Client: Which surface of the target does this nanobody cover? The target is a type II toxin-antitoxin system RelE/ParE family toxin from Bacillota.

Its sequence is: MDRIKIYKPPDGPAQTAEFIEGLEPKLRDKVIRQILYLSRMSPAELREPHYKHFSIEKYQSLYELRERGRVVVRIIFTPCPNGDYLLLHAFVKRQKRDTEKALEHSLRLLASLWDHPEYAVEYIVKEENRK

The starting nanobody is: QVQLVESGGGLVQAGGSLRLSCAASGSVSNIWSMGWYRQAPGKQRELVAAIAWFGEKRYADSVKGRFTISRDNAKNTVYLQMNSLKPGDTAVYYCNLVRNPNNPLTDYWGQGTQVTVSS

Computed backbone of the complex, before any changes:
Amino acid sequence: MDRIKIYKPPDGPAQTAEFIEGLEPKLRDKVIRQILYLSRMSPAELREPHYKHFSIEKYQSLYELRERGRVVVRIIFTPCPNGDYLLLHAFVKRQKRDTEKALEHSLRLLASLWDHPEYAVEYIVKEENRK
Amino acid sequence: QVQLVESGGGLVQAGGSLRLSCAASGSVSNIWSMGWYRQAPGKQRELVAAIAWFGEKRYADSVKGRFTISRDNAKNTVYLQMNSLKPGDTAVYYCNLVRNPNNPLTDYWGQGTQVTVSS
């Protein structure tokens, strides 16, 4: 998907891509459509209800994509200097503390890019999920 | 097409402080990181501190707790606050700008500023 990168470590899957593929089809289509909209927007255009920028200094590089269906889906992402968006981590939100855990995990993934910038790879949507 | 201009170097007694500045101009979009390296006579250039676009900072072990890097994104300027300076900190300090960490041809370097710490 143009302008969309995803975090993929060498010894594991792209967690966010596998998470999206595992969603029930209707919610998966909504999430993929919202990522497509993201690919066409600048950070200044990202507004609630579907996008949040975290105001706490520690998390100022992080944004959250929001969707819901049978479950509440969240995807943590960051704008890259080249204008791409990097999807870091996806989760089902059940409790308020789930967001904080996801933010802390996402900061650790970002820090790994110091030594491993190649972990940011192109997001490829499976053909059966493209609409 | 990037120019890096360092300032703030000089002579200081041990235990003193200096603040280095590096302003980037020209084609300053798409910056992965900015930072500071130093080179003492007869030694290899070494990382001192760097800050990535996502705000994470990296320090050499020898300067942790004494030096602080910061960045003004609006001005494309990085600062190095150097406290509790030691004679071993004497070196030429170079500003560095990285666009693509996988392509060293995208790196830019300042001309350097001398820091001399007397006993």

Consultant: It covers a helical stretch of the target from L110 to P117, and a neighboring strand and loop from C80 to N82. Numbering is sequential along each chain, without an antibody scheme. The structures and effects on binding are all a prediction model's estimates, presumably reasonable but not measured.

Client: Let's compare each mutant with the best design so far, the reference, and write substitutions for the binder only. What about F54Q/E56R in CDR2? F54 rests on target L110 and W114, and E56 on A111 and W114.

Consultant: Predicted affinity decreases sharply, and the model cannot place the binder reliably. Losing an aromatic ring on a hydrophobic surface could be responsible, as could the charge reversal.

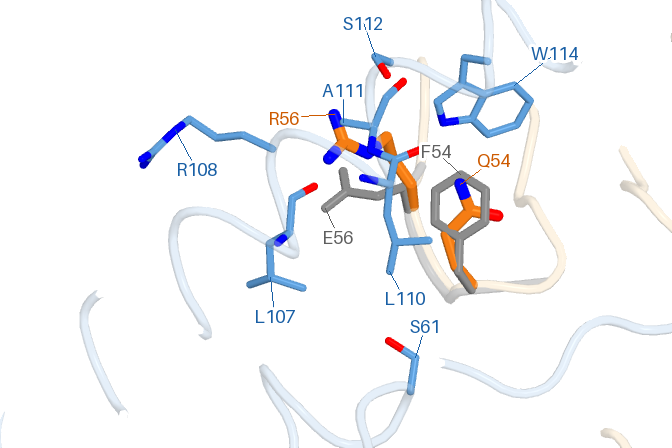
F54Q/E56R laid onto the reference pose near target L110, A111 and W114, with old side chains gray, new ones orange and target residues blue. Each close-up shows one of several predicted models, with close polar atoms joined by dashes; the description keeps to bonds found in a majority of the models.

Client: And W32V/R58I? W32 in CDR1 lies against target L113 and P117, while R58 in CDR2 touches W114 and forms a salt bridge with D115.

Consultant: This mutant is far less likely to bind, by the model, and has no trustworthy pose. Short aliphatic side chains would give up both the broad indole surface and the charge pair, though their shares of the loss are unknown.

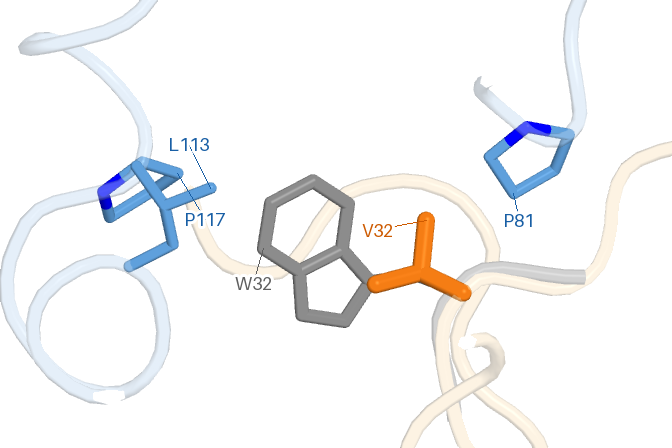
W32V laid onto the reference pose, with target P81, L113 and P117.

Client: What does R58Y do alone, replacing that partner of target W114 and D115?

Consultant: It is computed to be unfavorable. Tyrosine still meets W114, but the salt bridge disappears. Binder W32 also loses target L113, and binder E56 loses W114, suggesting that the charge pair helps seat the surrounding interface.

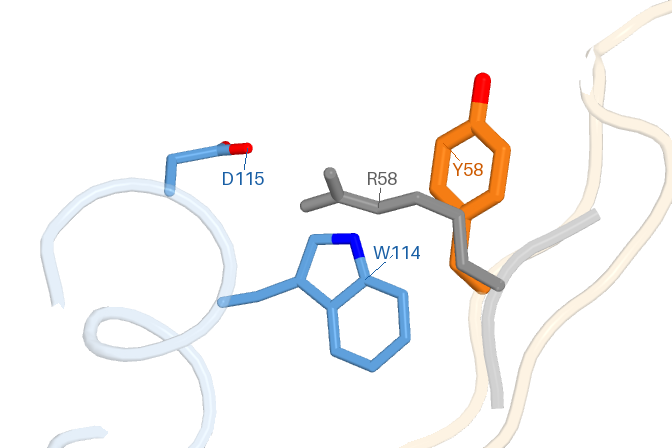
R58Y beside target W114 and D115.

Client: How about I31V/E56V? I31 in CDR1 only grazes target P81, and E56 contacts A111 and W114.

Consultant: Predicted affinity decreases, and the binding arrangement becomes uncertain. A short, branched valine at 56 may reach the helix poorly, but I31V could contribute too.

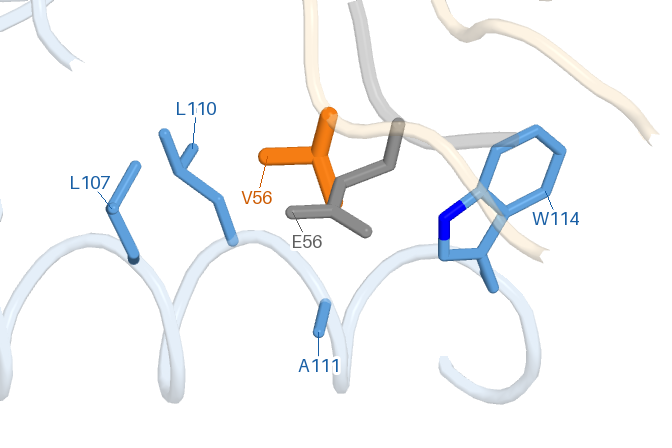
E56V with target L107, L110, A111 and W114.

Client: N103 in CDR3 has no consistent contact with the target. What happens with N103D?

Consultant: Predicted affinity is essentially unchanged, so the starting design remains the reference. Aspartate finds no steady partner either, which probably explains why the added charge matters so little.

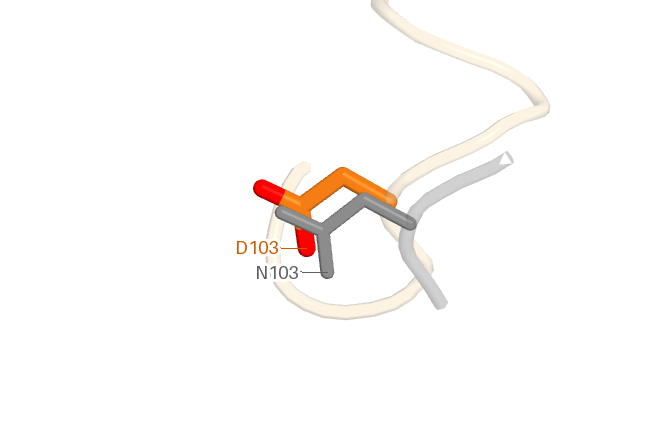
N103D, with no target residue near enough to draw.

Client: What about W53Y/R58K? W53 in CDR2 covers target C80 and P81, and R58 pairs with D115 alongside W114.

Consultant: The pair is computed to be unfavorable. Y53 touches target P79, C80 and P81, and K58 keeps both of arginine's partners, so the contacts alone don't explain it. Perhaps the smaller ring covers less surface, or lysine lies against W114 less well than a flat guanidinium group.

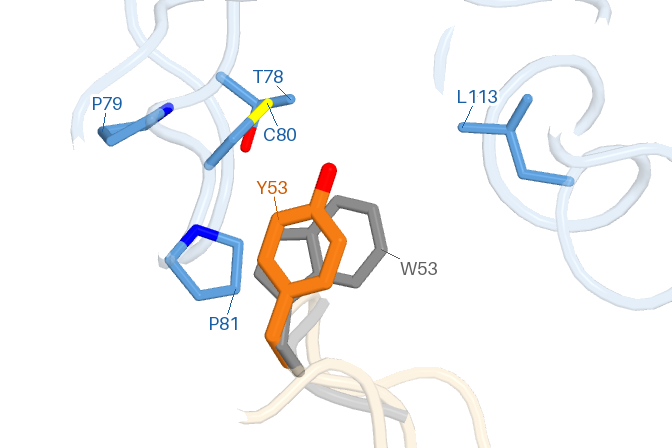
W53Y near target T78, P79, C80 and P81.

Client: S33 in CDR1 sits against target W114. How does S33E fare?

Consultant: The model makes binding much less likely and offers no dependable pose. In this sequence, a longer, charged side chain may be hard to accommodate beside the indole.

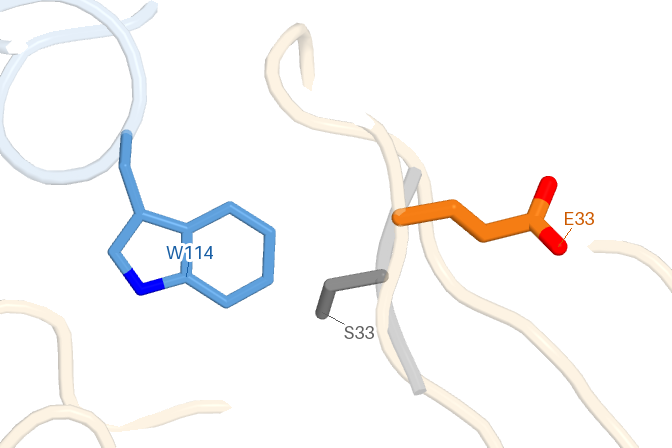
S33E next to target W114.

Client: A52 in CDR2 also touches target W114. What does A52G do?

Consultant: Predicted affinity decreases, with the binder's placement in doubt. Glycine removes the methyl group that meets the ring and makes the backbone more flexible, and either might loosen the fit.

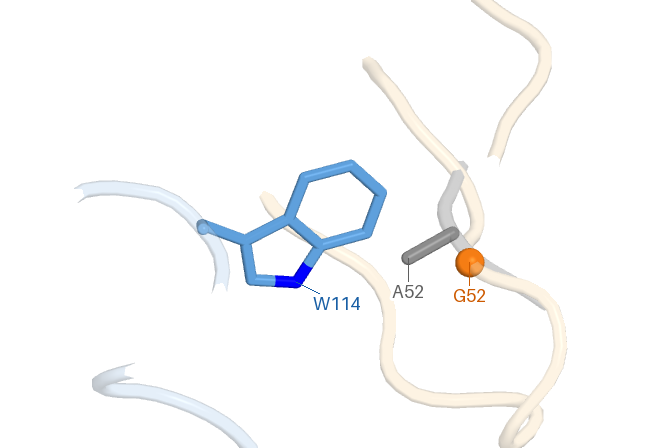
A52G beside target W114.

Client: And A50L, at another CDR2 alanine against target W114?

Consultant: It is computed to be unfavorable. Leucine still touches W114, so no lost contact accounts for this. My inference is that the space around the indole suits a methyl group better than a bulky branch.

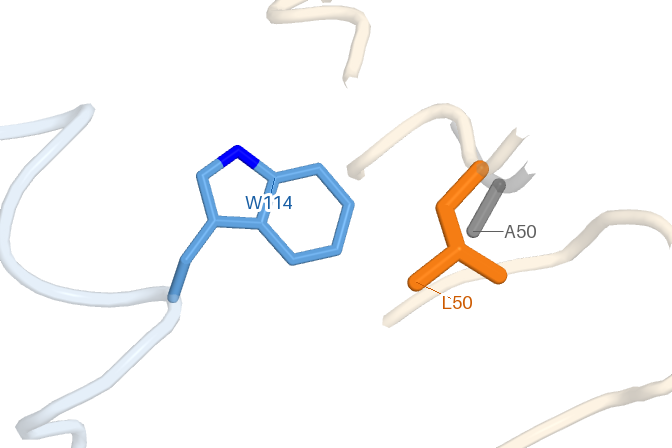
A50L with target W114.

Client: What about S29F/E56L? S29 in CDR1 has no regular partner, while E56 meets target A111 and W114.

Consultant: This mutant is less likely to bind, by the model. F29 just brushes target N82, and L56 keeps W114 but not A111. Binder P101 gains W114, yet binder N30 loses its hydrogen bond to the N82 backbone, W32 loses L113, and S33 loses W114. The binder seems to shift, and either substitution could cause that.

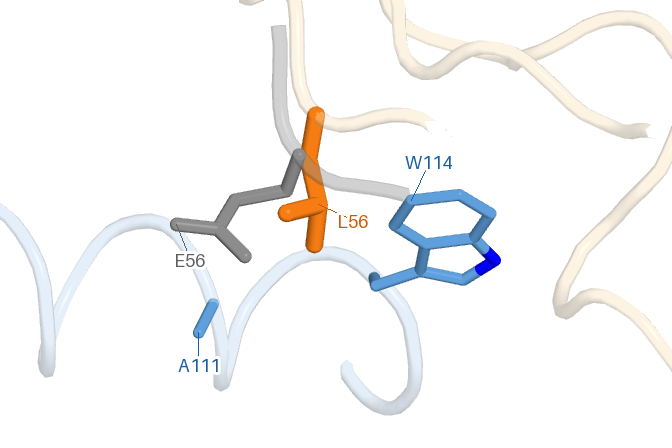
E56L near target A111 and W114.

Client: And E56M/N100S? Again E56 starts on target A111 and W114, and N100 in CDR3 makes no lasting contact.

Consultant: Predicted affinity increases, and this mutant becomes the reference. M56 lies on target L107 and A111, while S100 has no steady partner. A flexible, uncharged methionine plausibly suits this hydrophobic helix face better than glutamate, although the gain belongs to the pair.

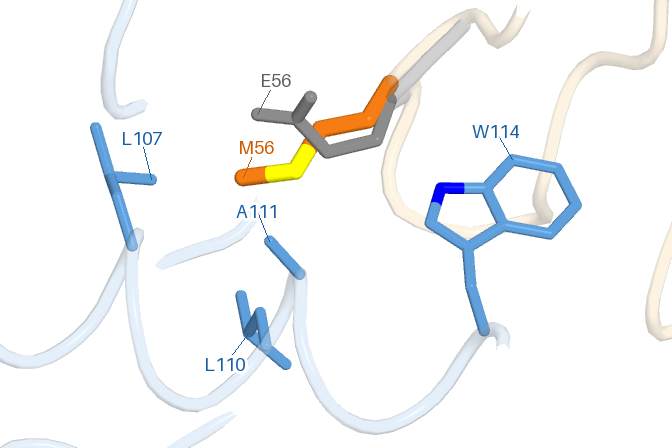
E56M with target L107, L110, A111 and W114.

Client: On that reference, S33 still touches target W114. What does S33T do?

Consultant: It is computed to be about neutral and isn't carried forward. Threonine only skims W114, so its extra methyl group apparently adds nothing useful.

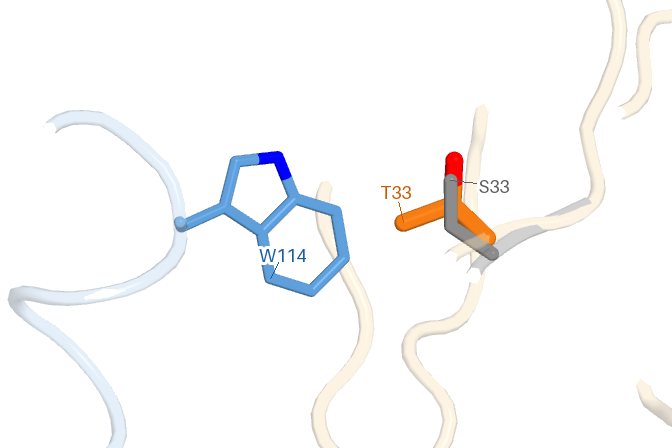
S33T beside target W114.

Client: What about S33E on this reference, replacing the same serine against target W114?

Consultant: Here it is computed to be favorable, and it joins E56M/N100S in the reference. E33 forms a hydrogen bond with W114, presumably accepting it from the indole NH, and binder W32 and M56 both gain contact with that tryptophan. The same substitution is strongly unfavorable in the starting design's prediction, so its effect depends on E56M/N100S. One possibility is that glutamates at both 33 and 56 put too much negative charge around W114.

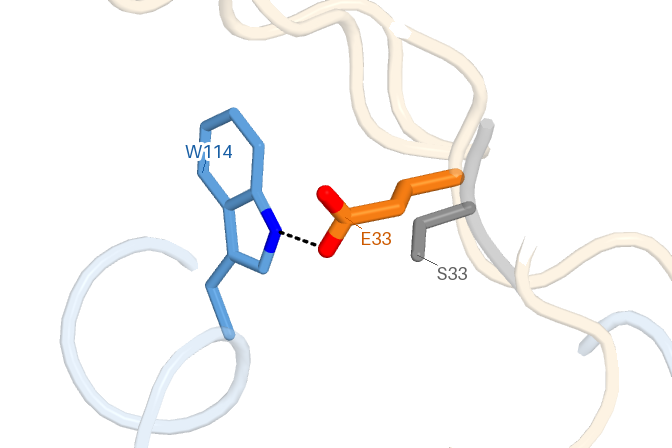
S33E near target W114.

Client: How does M56L/R58K compare? M56 now spans target L107, A111 and W114, and R58 still meets W114 and D115.

Consultant: Predicted affinity decreases. L56 holds A111 and W114 but loses L107, while K58 retains the W114 contact and the salt bridge. Leucine's shorter reach may matter, or lysine may be an imperfect stand-in for arginine.

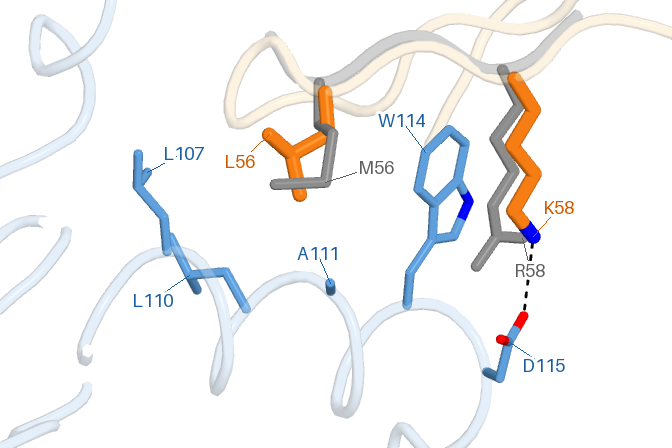
M56L/R58K with target L107, A111, W114 and D115.

Client: And N30G/R99L? In this reference N30 in CDR1 leans on target P81, and R99 in CDR3 has no stable contact.

Consultant: The mutant is more likely to bind, by the model, so both substitutions enter the reference. G30 hardly reaches P81 and L99 has no consistent partner, leaving the gain unexplained by contacts. Glycine might let CDR1 relax, or leucine might alter how CDR3 settles.

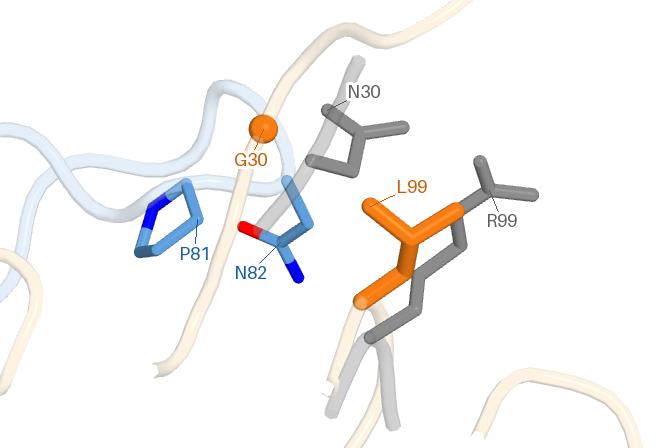
N30G/R99L with target P81 and N82.

Client: What about I31Y/F54Y? I31 is at the fringe of target P81, and F54 rests on L110 and W114.

Consultant: Predicted affinity decreases greatly. Y31 remains marginal, while Y54 touches L110 and forms hydrogen bonds to its backbone and to W114. Meanwhile binder E33 loses its own hydrogen bond to W114, and binder W32 and M56 lose contact with that ring. The added hydroxyl at 54 may compete with E33 and disturb the packing, though I31Y isn't excluded. New hydrogen bonds need not repay what they displace.

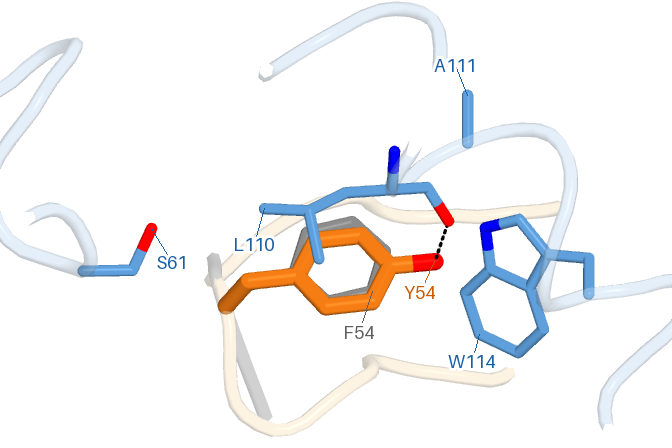
F54Y near target S61, L110, A111 and W114.

Client: How about G30F/M56I? G30 lightly touches target P81, and M56 now sits on A111 and W114.

Consultant: The combination is computed to be strongly unfavorable, and no convincing pose emerges. Phenylalanine might crowd CDR1, or isoleucine, branched close to the backbone, might fit the helix poorly.

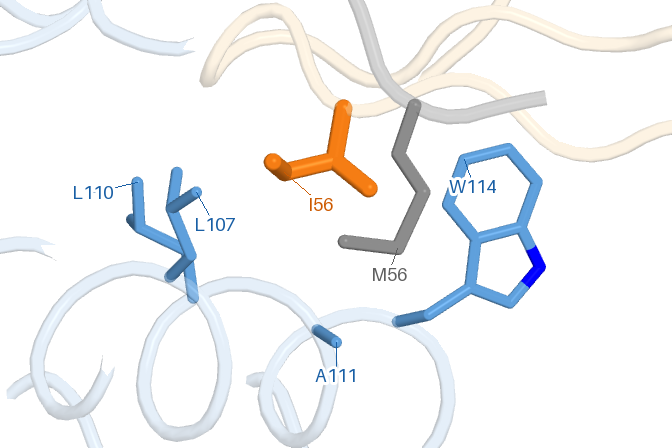
M56I with target L107, L110, A111 and W114.

Client: And G30N/M56L, from the same light contact with target P81 and packing against A111 and W114?

Consultant: Binding is less likely, by the model. N30 meets P81 and N82 and regains the hydrogen bond to the N82 backbone. L56 touches L110, A111 and W114, and the backbone of binder F54 gains a hydrogen bond to target S61. These added contacts don't explain the decline, which may reflect loop strain or side-chain fit.

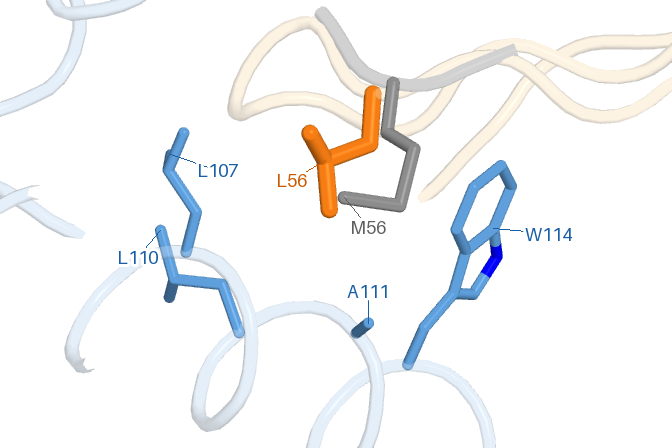
M56L beside target L107, L110, A111 and W114.

Client: Which design is best overall?

Consultant: The reference carrying N30G/S33E/E56M/R99L/N100S. Its predicted affinity is far higher than the starting design's, and the model is confident of its interface.

Its sequence is: QVQLVESGGGLVQAGGSLRLSCAASGSVSGIWEMGWYRQAPGKQRELVAAIAWFGMKRYADSVKGRFTISRDNAKNTVYLQMNSLKPGDTAVYYCNLVLSPNNPLTDYWGQGTQVTVSS

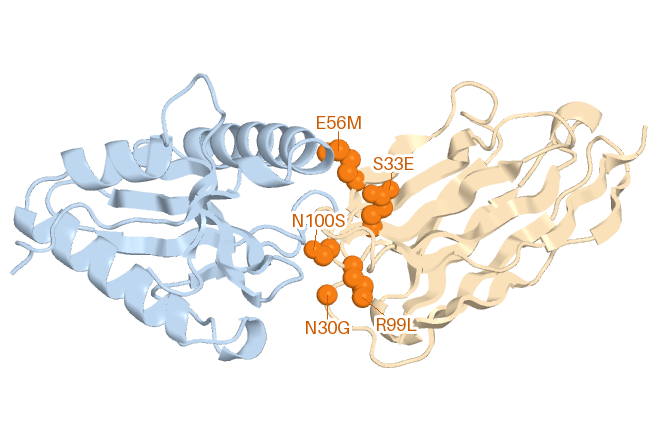
The whole final complex, with the target pale blue, the binder pale orange and side chains that differ from the start as orange spheres.

Client: So what does this target want from a binder?

Consultant: The predictions favor a close fit around target W114. On the binder, that means small alanines at 50 and 52, a nonpolar aromatic F54 that also covers target L110, a flexible M56 over A111, and R58 pairing with D115. E33 adds a hydrogen bond to W114, but is favored only once E56M/N100S is present. Around this core, the broad rings of binder W32 and W53 link the helical stretch to the strand and loop at target T78 to P81, and binder P101 meets P117. The aromatic residues and position 56 change only in paired substitutions, so those preferences are less certain, as are the individual roles of G30, L99 and S100.

The predictions disfavor enlarging A50 to leucine, trimming A52 to glycine and giving up the salt bridge at 58. They also go against the mutants with lysine at 58, a more polar residue at 54, a smaller one at 32 or 53, or valine, leucine, isoleucine or arginine at 56. Extra contacts alone don't ensure higher predicted affinity, and a substitution disfavored in one sequence can deserve another look once its neighbors change.